# Minibinder replacements against an exonuclease domain-containing protein

The target was an exonuclease domain-containing protein from the Patescibacteria group.

Target sequence, possibly one domain of the protein: MQRNDLLVWMDLEMTSLRDVLTDKITEIAVVLTDKDLNIVAEGPDIVIQVDQALFDNIPSSARSTHDESGIEAAVAKSTVTAEQAEREILAFLKEHVTPQSAPLCGNSIHMDRHFLCIHMRSVSDYLFYRCIDVSSIKELARRWNQPLYEEAEQRKGIKPHRAKADIMKSIEELRFYRDNFFNI

Starting binder: MESFDDLLVKAYEIAHENIEIDEDGFYVEPVPNDKDGEPYFLAEKYKNGKVDEIYLIKDGKIEKIR

Folding the sequences together gives this model.
């Protein structure tokens, strides 16, 4: 049964961020929460088959991230196409979420939105046009309560740069700011 | 008419064809237009972690402005 009060948390891993038009999504995951940040459903976490040659031409910073995360080896094992991944993500959203009712949530989520718009347009079209970007809250905390910001960063630790794990860290990060930065 | 997503895709296509892409890449930022038309876009090309060049993309045209 579809709900119109959910938050759609997503994280995308990409070959690089150099050019959204030509770079590809390598992993996508989705998790649903209610307004109180309780997990309602965990969706798929899909590693996507891409041309391995794309890893040969990526920036050194992206190379370092990929070496640390192990995504290149995971992509090499995947048989899931981008089109199949798009269909699976969309099917999950349609099962739980009223069309165009849920904002896209995450960290620096505007970049993920751009990749969805270009590479998985049906997913982008299904979501509400507004986003909830934990990075925006983080930037306010860094300016208005730097000790709290530093504590949040220490608790978060090293991001694995793998899609569902990164989503869970983003949800926990927002819970921390809800409980310690906002007066509600 | 054209959606925001249609305009964003077009802006990236224009930037891709007209901006020399190097290791640092570029990012296309939408800019609200007041009451006079569709939003326009700024393509920001990076070098050494900093914005190096800025291009205006409006009405299907691109112009380097910085």
């Amino acid at each position: 049964m579809q709900r119109n009060d959910l938050l759609v948390w997503m994280d995308l891993e990409m070959t690089s961020l150099r050019d959204v038009l030509t770079d590809k999504i390598t992993e996508i995951a989705v998790v649903l929460t209610d307004k109180d940040l309780n997990i309602v459903a965990e969706g798929p976490d899909i590693v996507i088959q891409v041309d391995q040659a794309l890893f040969d031409n990526i920036p050194s910073s992206a190379r370092s991230t990929h070496d640390e995360s192990g995504i290149e080896a995971a992509v090499a094992k995947s048989t899931v196409t981008a089109e199949q991944a798009e269909r699976e993500i969309l099917a999950f959203l349609k099962e739980h979420v009223t069309p165009q009712s849920a904002p896209l949530c995450g960290n620096s989520i505007h970049m993920d939105r751009h990749f969805l718009c270009i590479h998985m347009r049906s997913v982008s079209d299904y979501l509400f046009y507004r986003c909830i970007d934990v990075s925006s809250i983080k930037e306010l905390a860094r300016r208005w309560n730097q000790p709290l910001y530093e504590e949040a960063e220490q608790r978060k630790g090293i991001k694995p740069h793998r899609a569902k794990a990164d989503i869970m860290k983003s949800i926990e990060e927002l819970r921390f700011y809800r409980d310690n930065f906002f007066n509600i | 008419m054209e959606s925001f997503d249609d305009l964003l895709v077009k802006a990236y296509e224009i930037a891709h064809e007209n901006i020399e892409i190097d290791e640092d890449g570029f990012y296309v930022e939408p800019v609200p237009n007041d009451k006079d038309g569709e939003p326009y876009f700024l393509a920001e090309k990076y070098k050494n972690g900093k914005v190096d060049e800025i291009y205006l993309i409006k009405d299907g045209k691109i112009e380097k402005i910085r």

The structures and the effects of each sequence change were inferred from computer predictions, not measured.

## Helix 1 and strand 1

The first mutant carried D to T at position 6, G to Y at 25 and F to E at 26, and was predicted to bind less readily. Originally, binder D6 formed a salt bridge with target R121, G25 grazed target R18, and F26 rested against target D19 while its backbone hydrogen-bonded to that of R18. Glutamate beside the acidic D19 may have been repelled, but the mutant could not be placed reliably. The starting design remained the template, the best design so far and the basis for the next mutant.

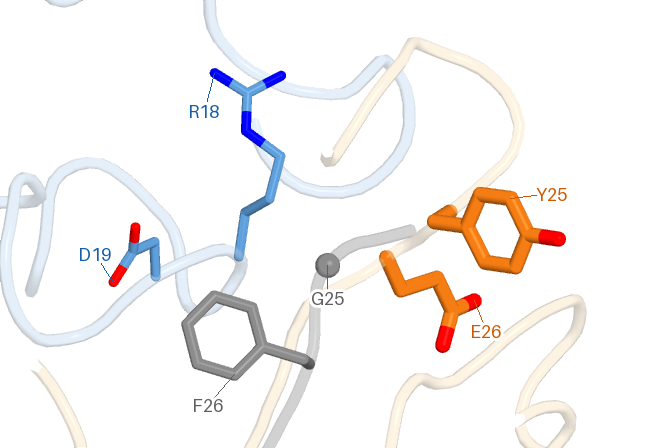
F to E at 26 and G to Y at 25, laid onto the template's pose, with old side chains gray, new ones orange, and target R18 and D19 blue. Dashes in these pictures mark polar contacts in a single prediction; only those that persist from model to model count as bonds in the text.

Y to M at position 12 was computed to be unfavorable for binding. From helix 1, the tyrosine had lain against target V20, H114 and I118 and hydrogen-bonded to H114. Methionine has neither the ring nor the hydroxyl, which may explain why no dependable binding arrangement emerged. The template kept Y12.

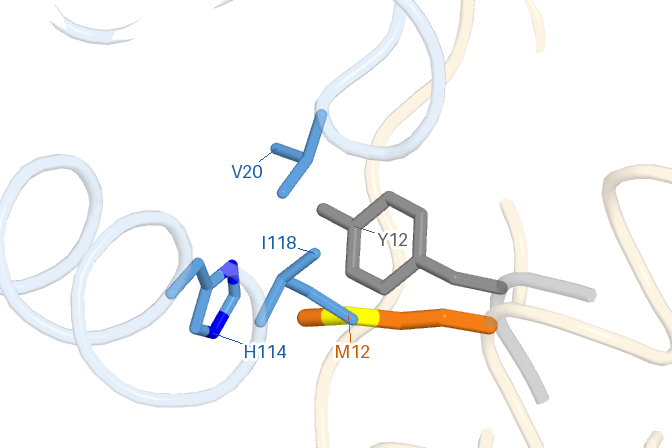
Y to M at 12, with target V20, H114 and I118.

With D to E at position 6, H to R at 16 and P to D at 30, the modelled complex seemed more loosely bound, and the mutant was dropped. Binder H16 had hydrogen-bonded to target D19 and touched target L21, D6 had paired with target R121, and P30 had no regular partner. The longer side chains at 6 and 16 may have fitted poorly despite suitable charges, but their placement was uncertain.

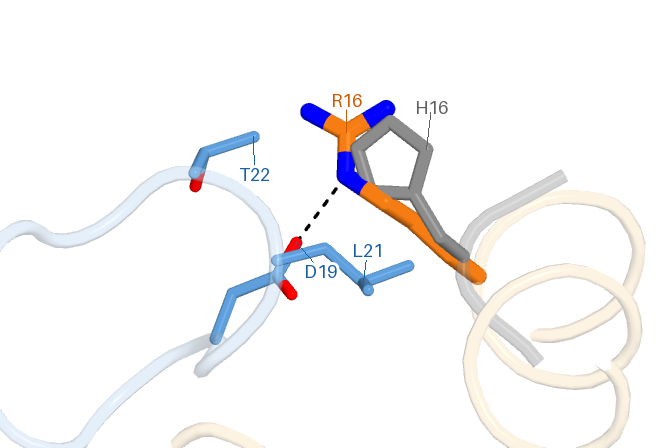
H to R at 16, with target D19, L21 and T22.

Predicted affinity after S to N at position 3 was essentially unchanged. Binder S3, in the loop before helix 1, had hydrogen-bonded to target R121, whereas asparagine made no lasting contact. That bond therefore seemed to contribute little. The template kept serine.

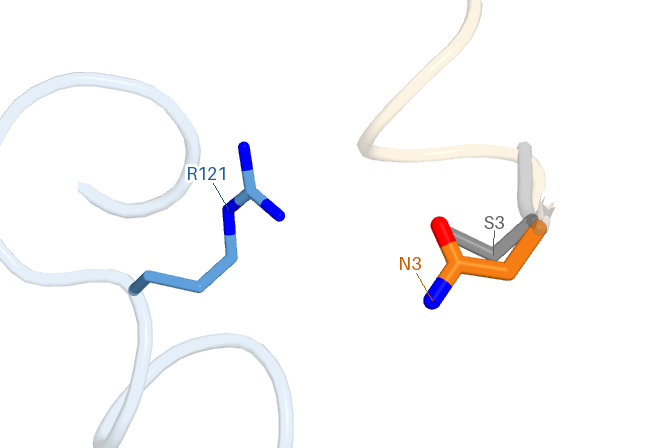
S to N at 3, with target R121.

## The helix face and the strands

L to V at position 8, E to S at 23 and V to T at 28 were together a probable impairment to predicted binding, and were not kept. Binder L8 had sat against target H114 and C117, and V28 had brushed H114. Binder E23 had touched target P59 and hydrogen-bonded to target S60. Shorter side chains at 8 and 23 might not have reached these partners, though there was no trustworthy pose to confirm it.

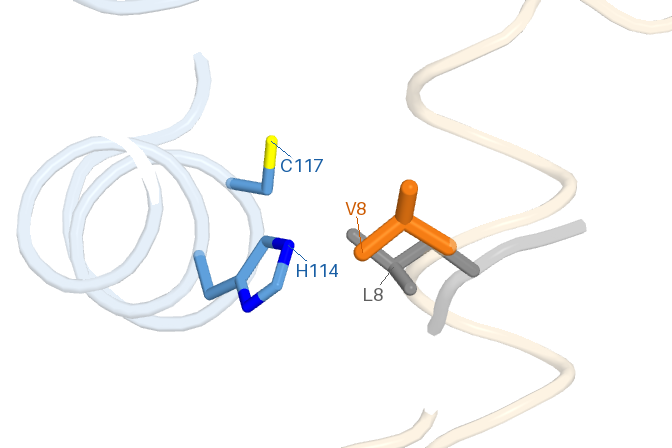
L to V at 8, with target H114 and C117.

Given V to L at position 51, the binder was expected to bind about as before. Neither side chain at this strand 3 site engaged the target consistently. Elsewhere, binder E23 lost its contact with target P59 at no evident cost. The template stayed the same.

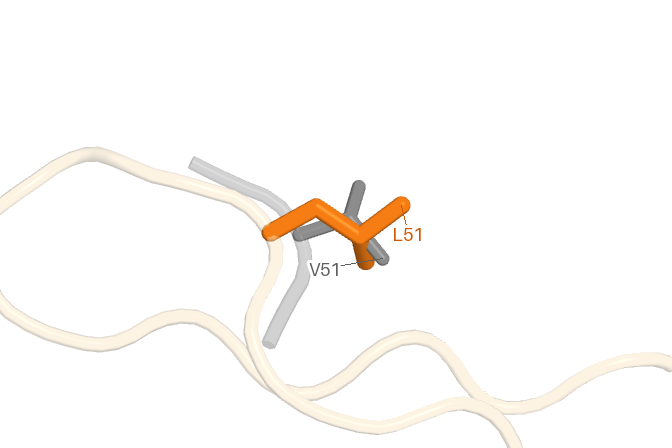
V to L at 51, with no target residue near enough to draw.

The combination of Y to F at position 12, E to S at 13 and F to R at 26 was predicted to be unfavorable, and was discarded. It removed the hydroxyl of binder Y12, a residue that had hydrogen-bonded to target H114. It also shortened the side chain touching target L21 and took away the ring beside target D19. With the new geometry unresolved, any of these losses could have been responsible.

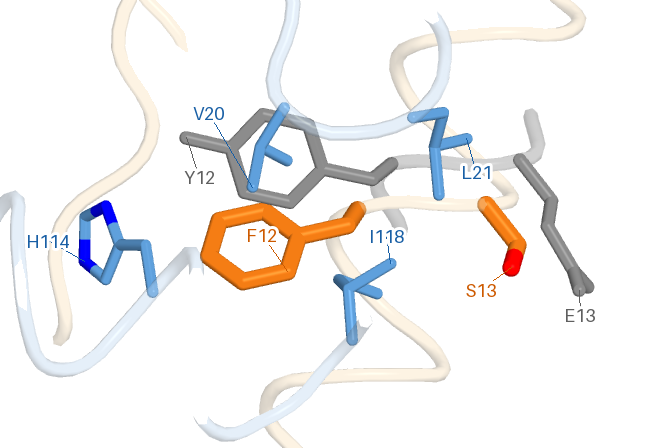
Y to F at 12 and E to S at 13, with target V20, L21, H114 and I118.

With D to Y at position 5, L to P at 8 and E to A at 13, the predicted complex seemed looser, so the template stood. Binder D5 had formed a salt bridge with target R121, L8 had met target H114 and C117, and E13 had met target L21. The mutant had no well-defined position on the target. Proline may have distorted helix 1, since it cannot donate a backbone hydrogen bond, but its effect was not isolated.

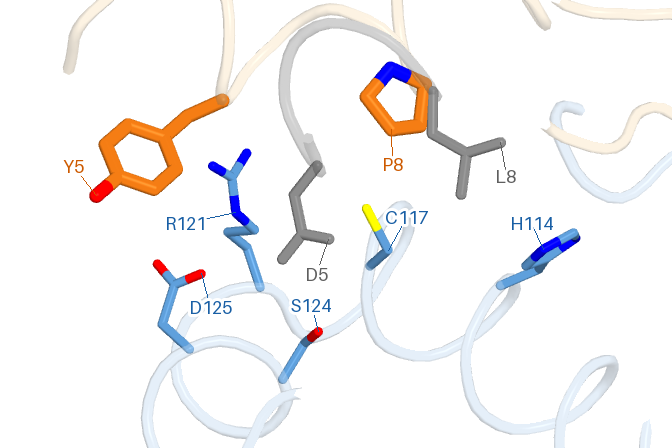
D to Y at 5 and L to P at 8, laid onto the template's pose, with target H114, C117, R121 and D125.

Computed affinity after D to T at position 24, Y to L at 27 and V to T at 28 was reduced, and none was retained. Binder Y27 had lain across target H110, M111 and H114, while D24 and V28 only skimmed target R18 and H114, respectively. Losing the broad aromatic ring was a plausible cause, although the new contacts could not be established.

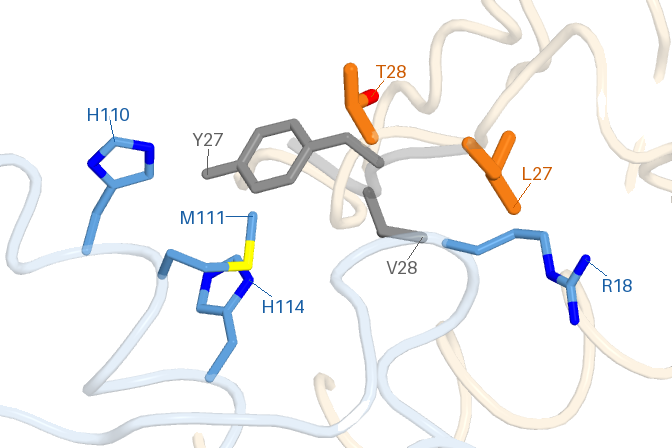
Y to L at 27 and V to T at 28, laid onto the template's pose, with target R18, H110, M111 and H114.

## Position 26 and the start of helix 1

F to Y at position 26 was a probable improvement in predicted binding. Tyrosine preserved the backbone hydrogen bond with target R18 and the packing against target D19, and added a hydrogen bond to D19. Its hydroxyl is a good donor for a carboxylate, which likely explained the gain. Elsewhere, binder V9 came into contact with target I118, and binder I21 lost touch with target D19. This mutant became the template.

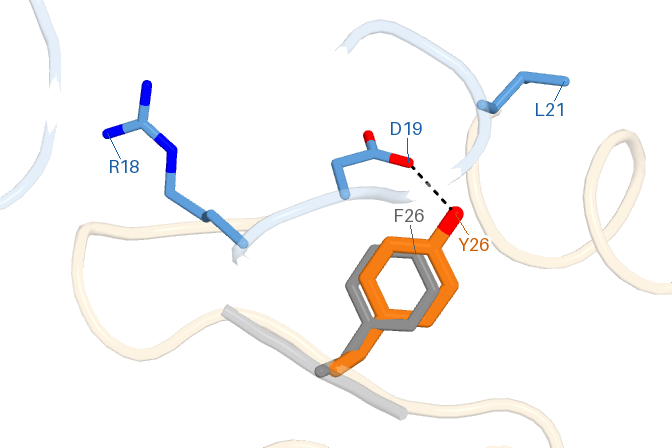
F to Y at 26, with target R18, D19 and L21.

Carrying L to M at position 8, the binder was predicted to bind less readily. Methionine met the same target residues as leucine, H114 and C117, so the contacts did not explain the decline. The more flexible side chain may have been costlier to hold in place. Leucine stayed.

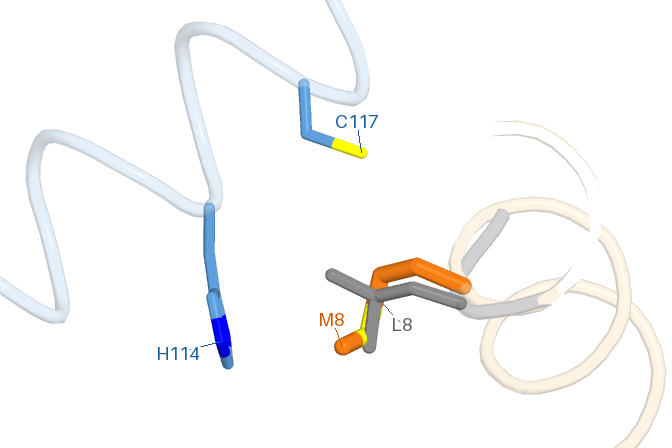
L to M at 8, with target H114 and C117.

D to W at position 5 was computed to be strongly favorable for binding. Aspartate had touched target C117 and formed a salt bridge with target R121, but it also sat near the like charge of target D125. Tryptophan gave up R121, kept C117, and reached target R113 and Y129. Broader packing and relief of charge repulsion probably outweighed the lost salt bridge. Although binder L8 and V9 lost their respective contacts with target C117 and I118, W5 joined Y26 in the template.

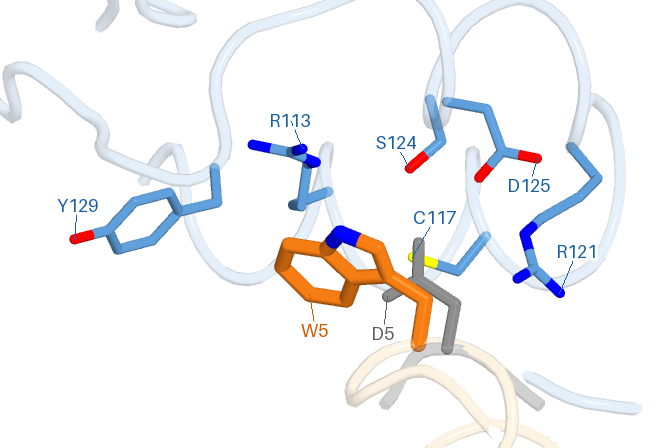
D to W at 5, with target R113, C117, R121, D125 and Y129.

## Strand 1 and the loops

With Y to W at position 26, the modelled complex seemed far more loosely bound. Tryptophan retained the backbone bond to target R18 and still lay against target D19, but the hydrogen bond to D19 disappeared. As with phenylalanine, a ring without the hydroxyl appeared to suit this site less well, and the extra bulk may have added to the cost. The template kept Y26.

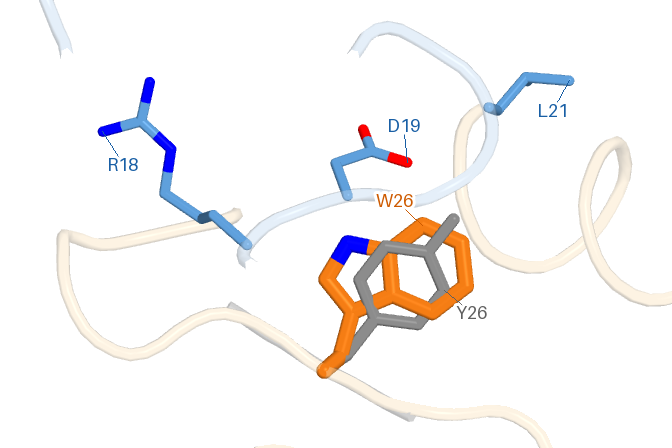
Y to W at 26, with target R18, D19 and L21.

Predicted affinity after I to L at position 21, Y to A at 26 and V to I at 28 was greatly reduced. Alanine kept only the backbone bond to target R18, losing both packing and hydrogen bonding with target D19. Binder I21 had leaned on R18, whereas L21 leaned on D19, and the backbones of binder L21 and D22 gained hydrogen bonds to R18. Position 28 still only grazed target H114. The new bonds apparently could not offset the missing tyrosine, and the mutant was set aside.

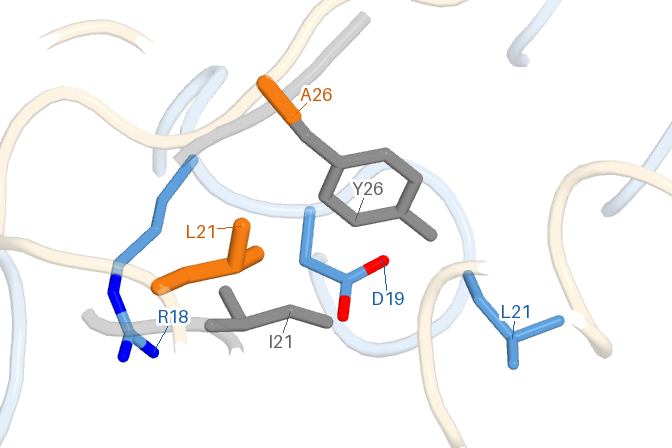
Y to A at 26 and I to L at 21, with target R18, D19 and L21.

Y to E at position 26, Y to W at 27 and V to N at 28 amounted to a probable large impairment in modelled binding, leaving the template unchanged. No reliable pose emerged. An acid had replaced the hydrogen-bond partner of target D19, and a bulkier ring had replaced the one against target H110, M111 and H114. Repulsion, crowding or a strand weakened by asparagine could each have contributed.

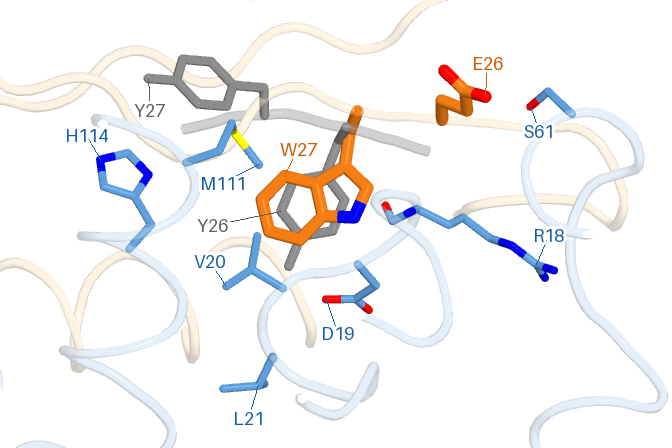
Y to W at 27 and Y to E at 26, laid onto the template's pose, with target residues including R18, D19, M111 and H114.

After D to N at position 59, the binder was expected to bind much as before. This loop residue had no persistent target contact in either form, consistent with its charge mattering little. The replacement was not carried forward.

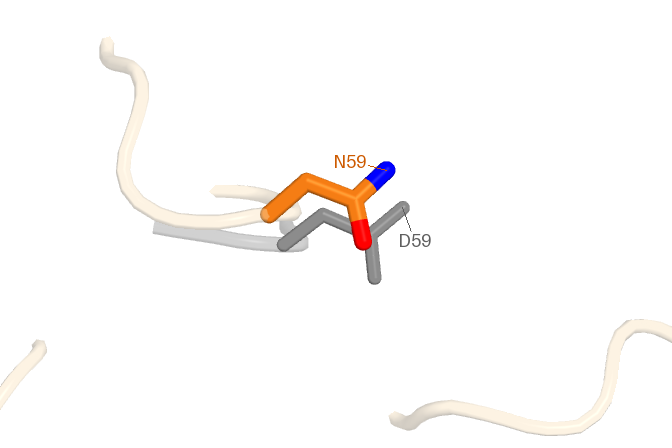
D to N at 59, with no target residue near enough to draw.

The set of D to G at position 22, V to L at 31 and P to R at 32 was predicted to be favorable for binding. Glycine, like the aspartate before it, only brushed target R18, and positions 31 and 32 had no stable target contact before or after. The contacts thus left the gain unexplained. Adding glycine or removing proline might have eased the backbone's shape, but no single replacement could be credited. All three entered the template.

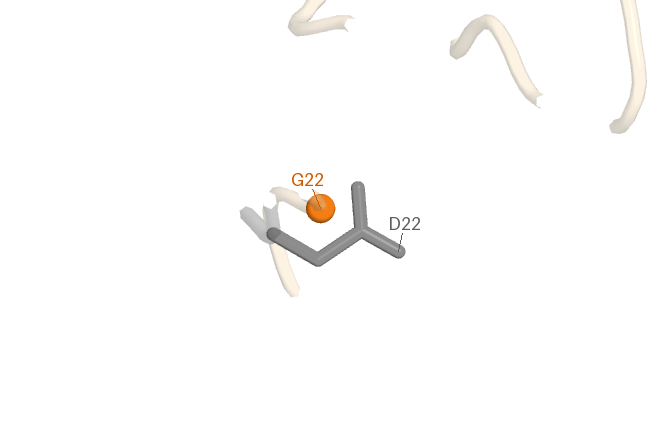
D to G at 22, with no target residue near enough to draw.

## The whole interface

The best design combined W5, G22, Y26, L31 and R32. It was predicted to bind far better than the starting binder, and its interface was modelled with confidence.

Final binder: MESFWDLLVKAYEIAHENIEIGEDGYYVEPLRNDKDGEPYFLAEKYKNGKVDEIYLIKDGKIEKIR

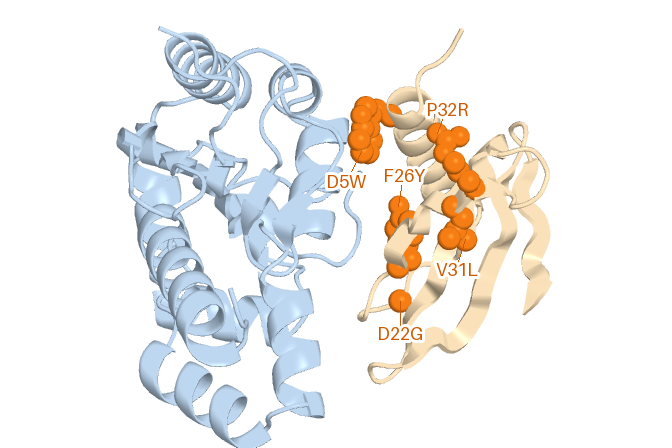
The final complex, with the target pale blue, the binder pale orange, and side chains that differ from the start as orange spheres.

The predictions most clearly favored two binder side chains. One was tryptophan at position 5, spread across target R113, C117 and Y129, in place of an acid near target D125. The other was tyrosine at position 26, both resting on and hydrogen-bonding to target D19. Phenylalanine and tryptophan made the same backbone bond to target R18 but fared worse.

Around target H114, the predictions preferred leucine at binder position 8 and tyrosine at 12, each over methionine. Binder Y27 covered target H110, M111 and H114, binder E13 and H16 met the target's D19 to L21 loop, binder D6 paired with target R121, and binder E23 reached target P59 and S60. The case for keeping these five was less direct, because they were replaced only in combinations.

Single replacements at binder positions 3, 51 and 59 made little difference, and G22, L31 and R32 were supported only as a group. The predictions argued against giving up the hydrogen bond from position 26 or the tyrosine at 12. More tentatively, they also disfavored a charged residue at 26, proline within helix 1, and shortening side chains that already reached the target.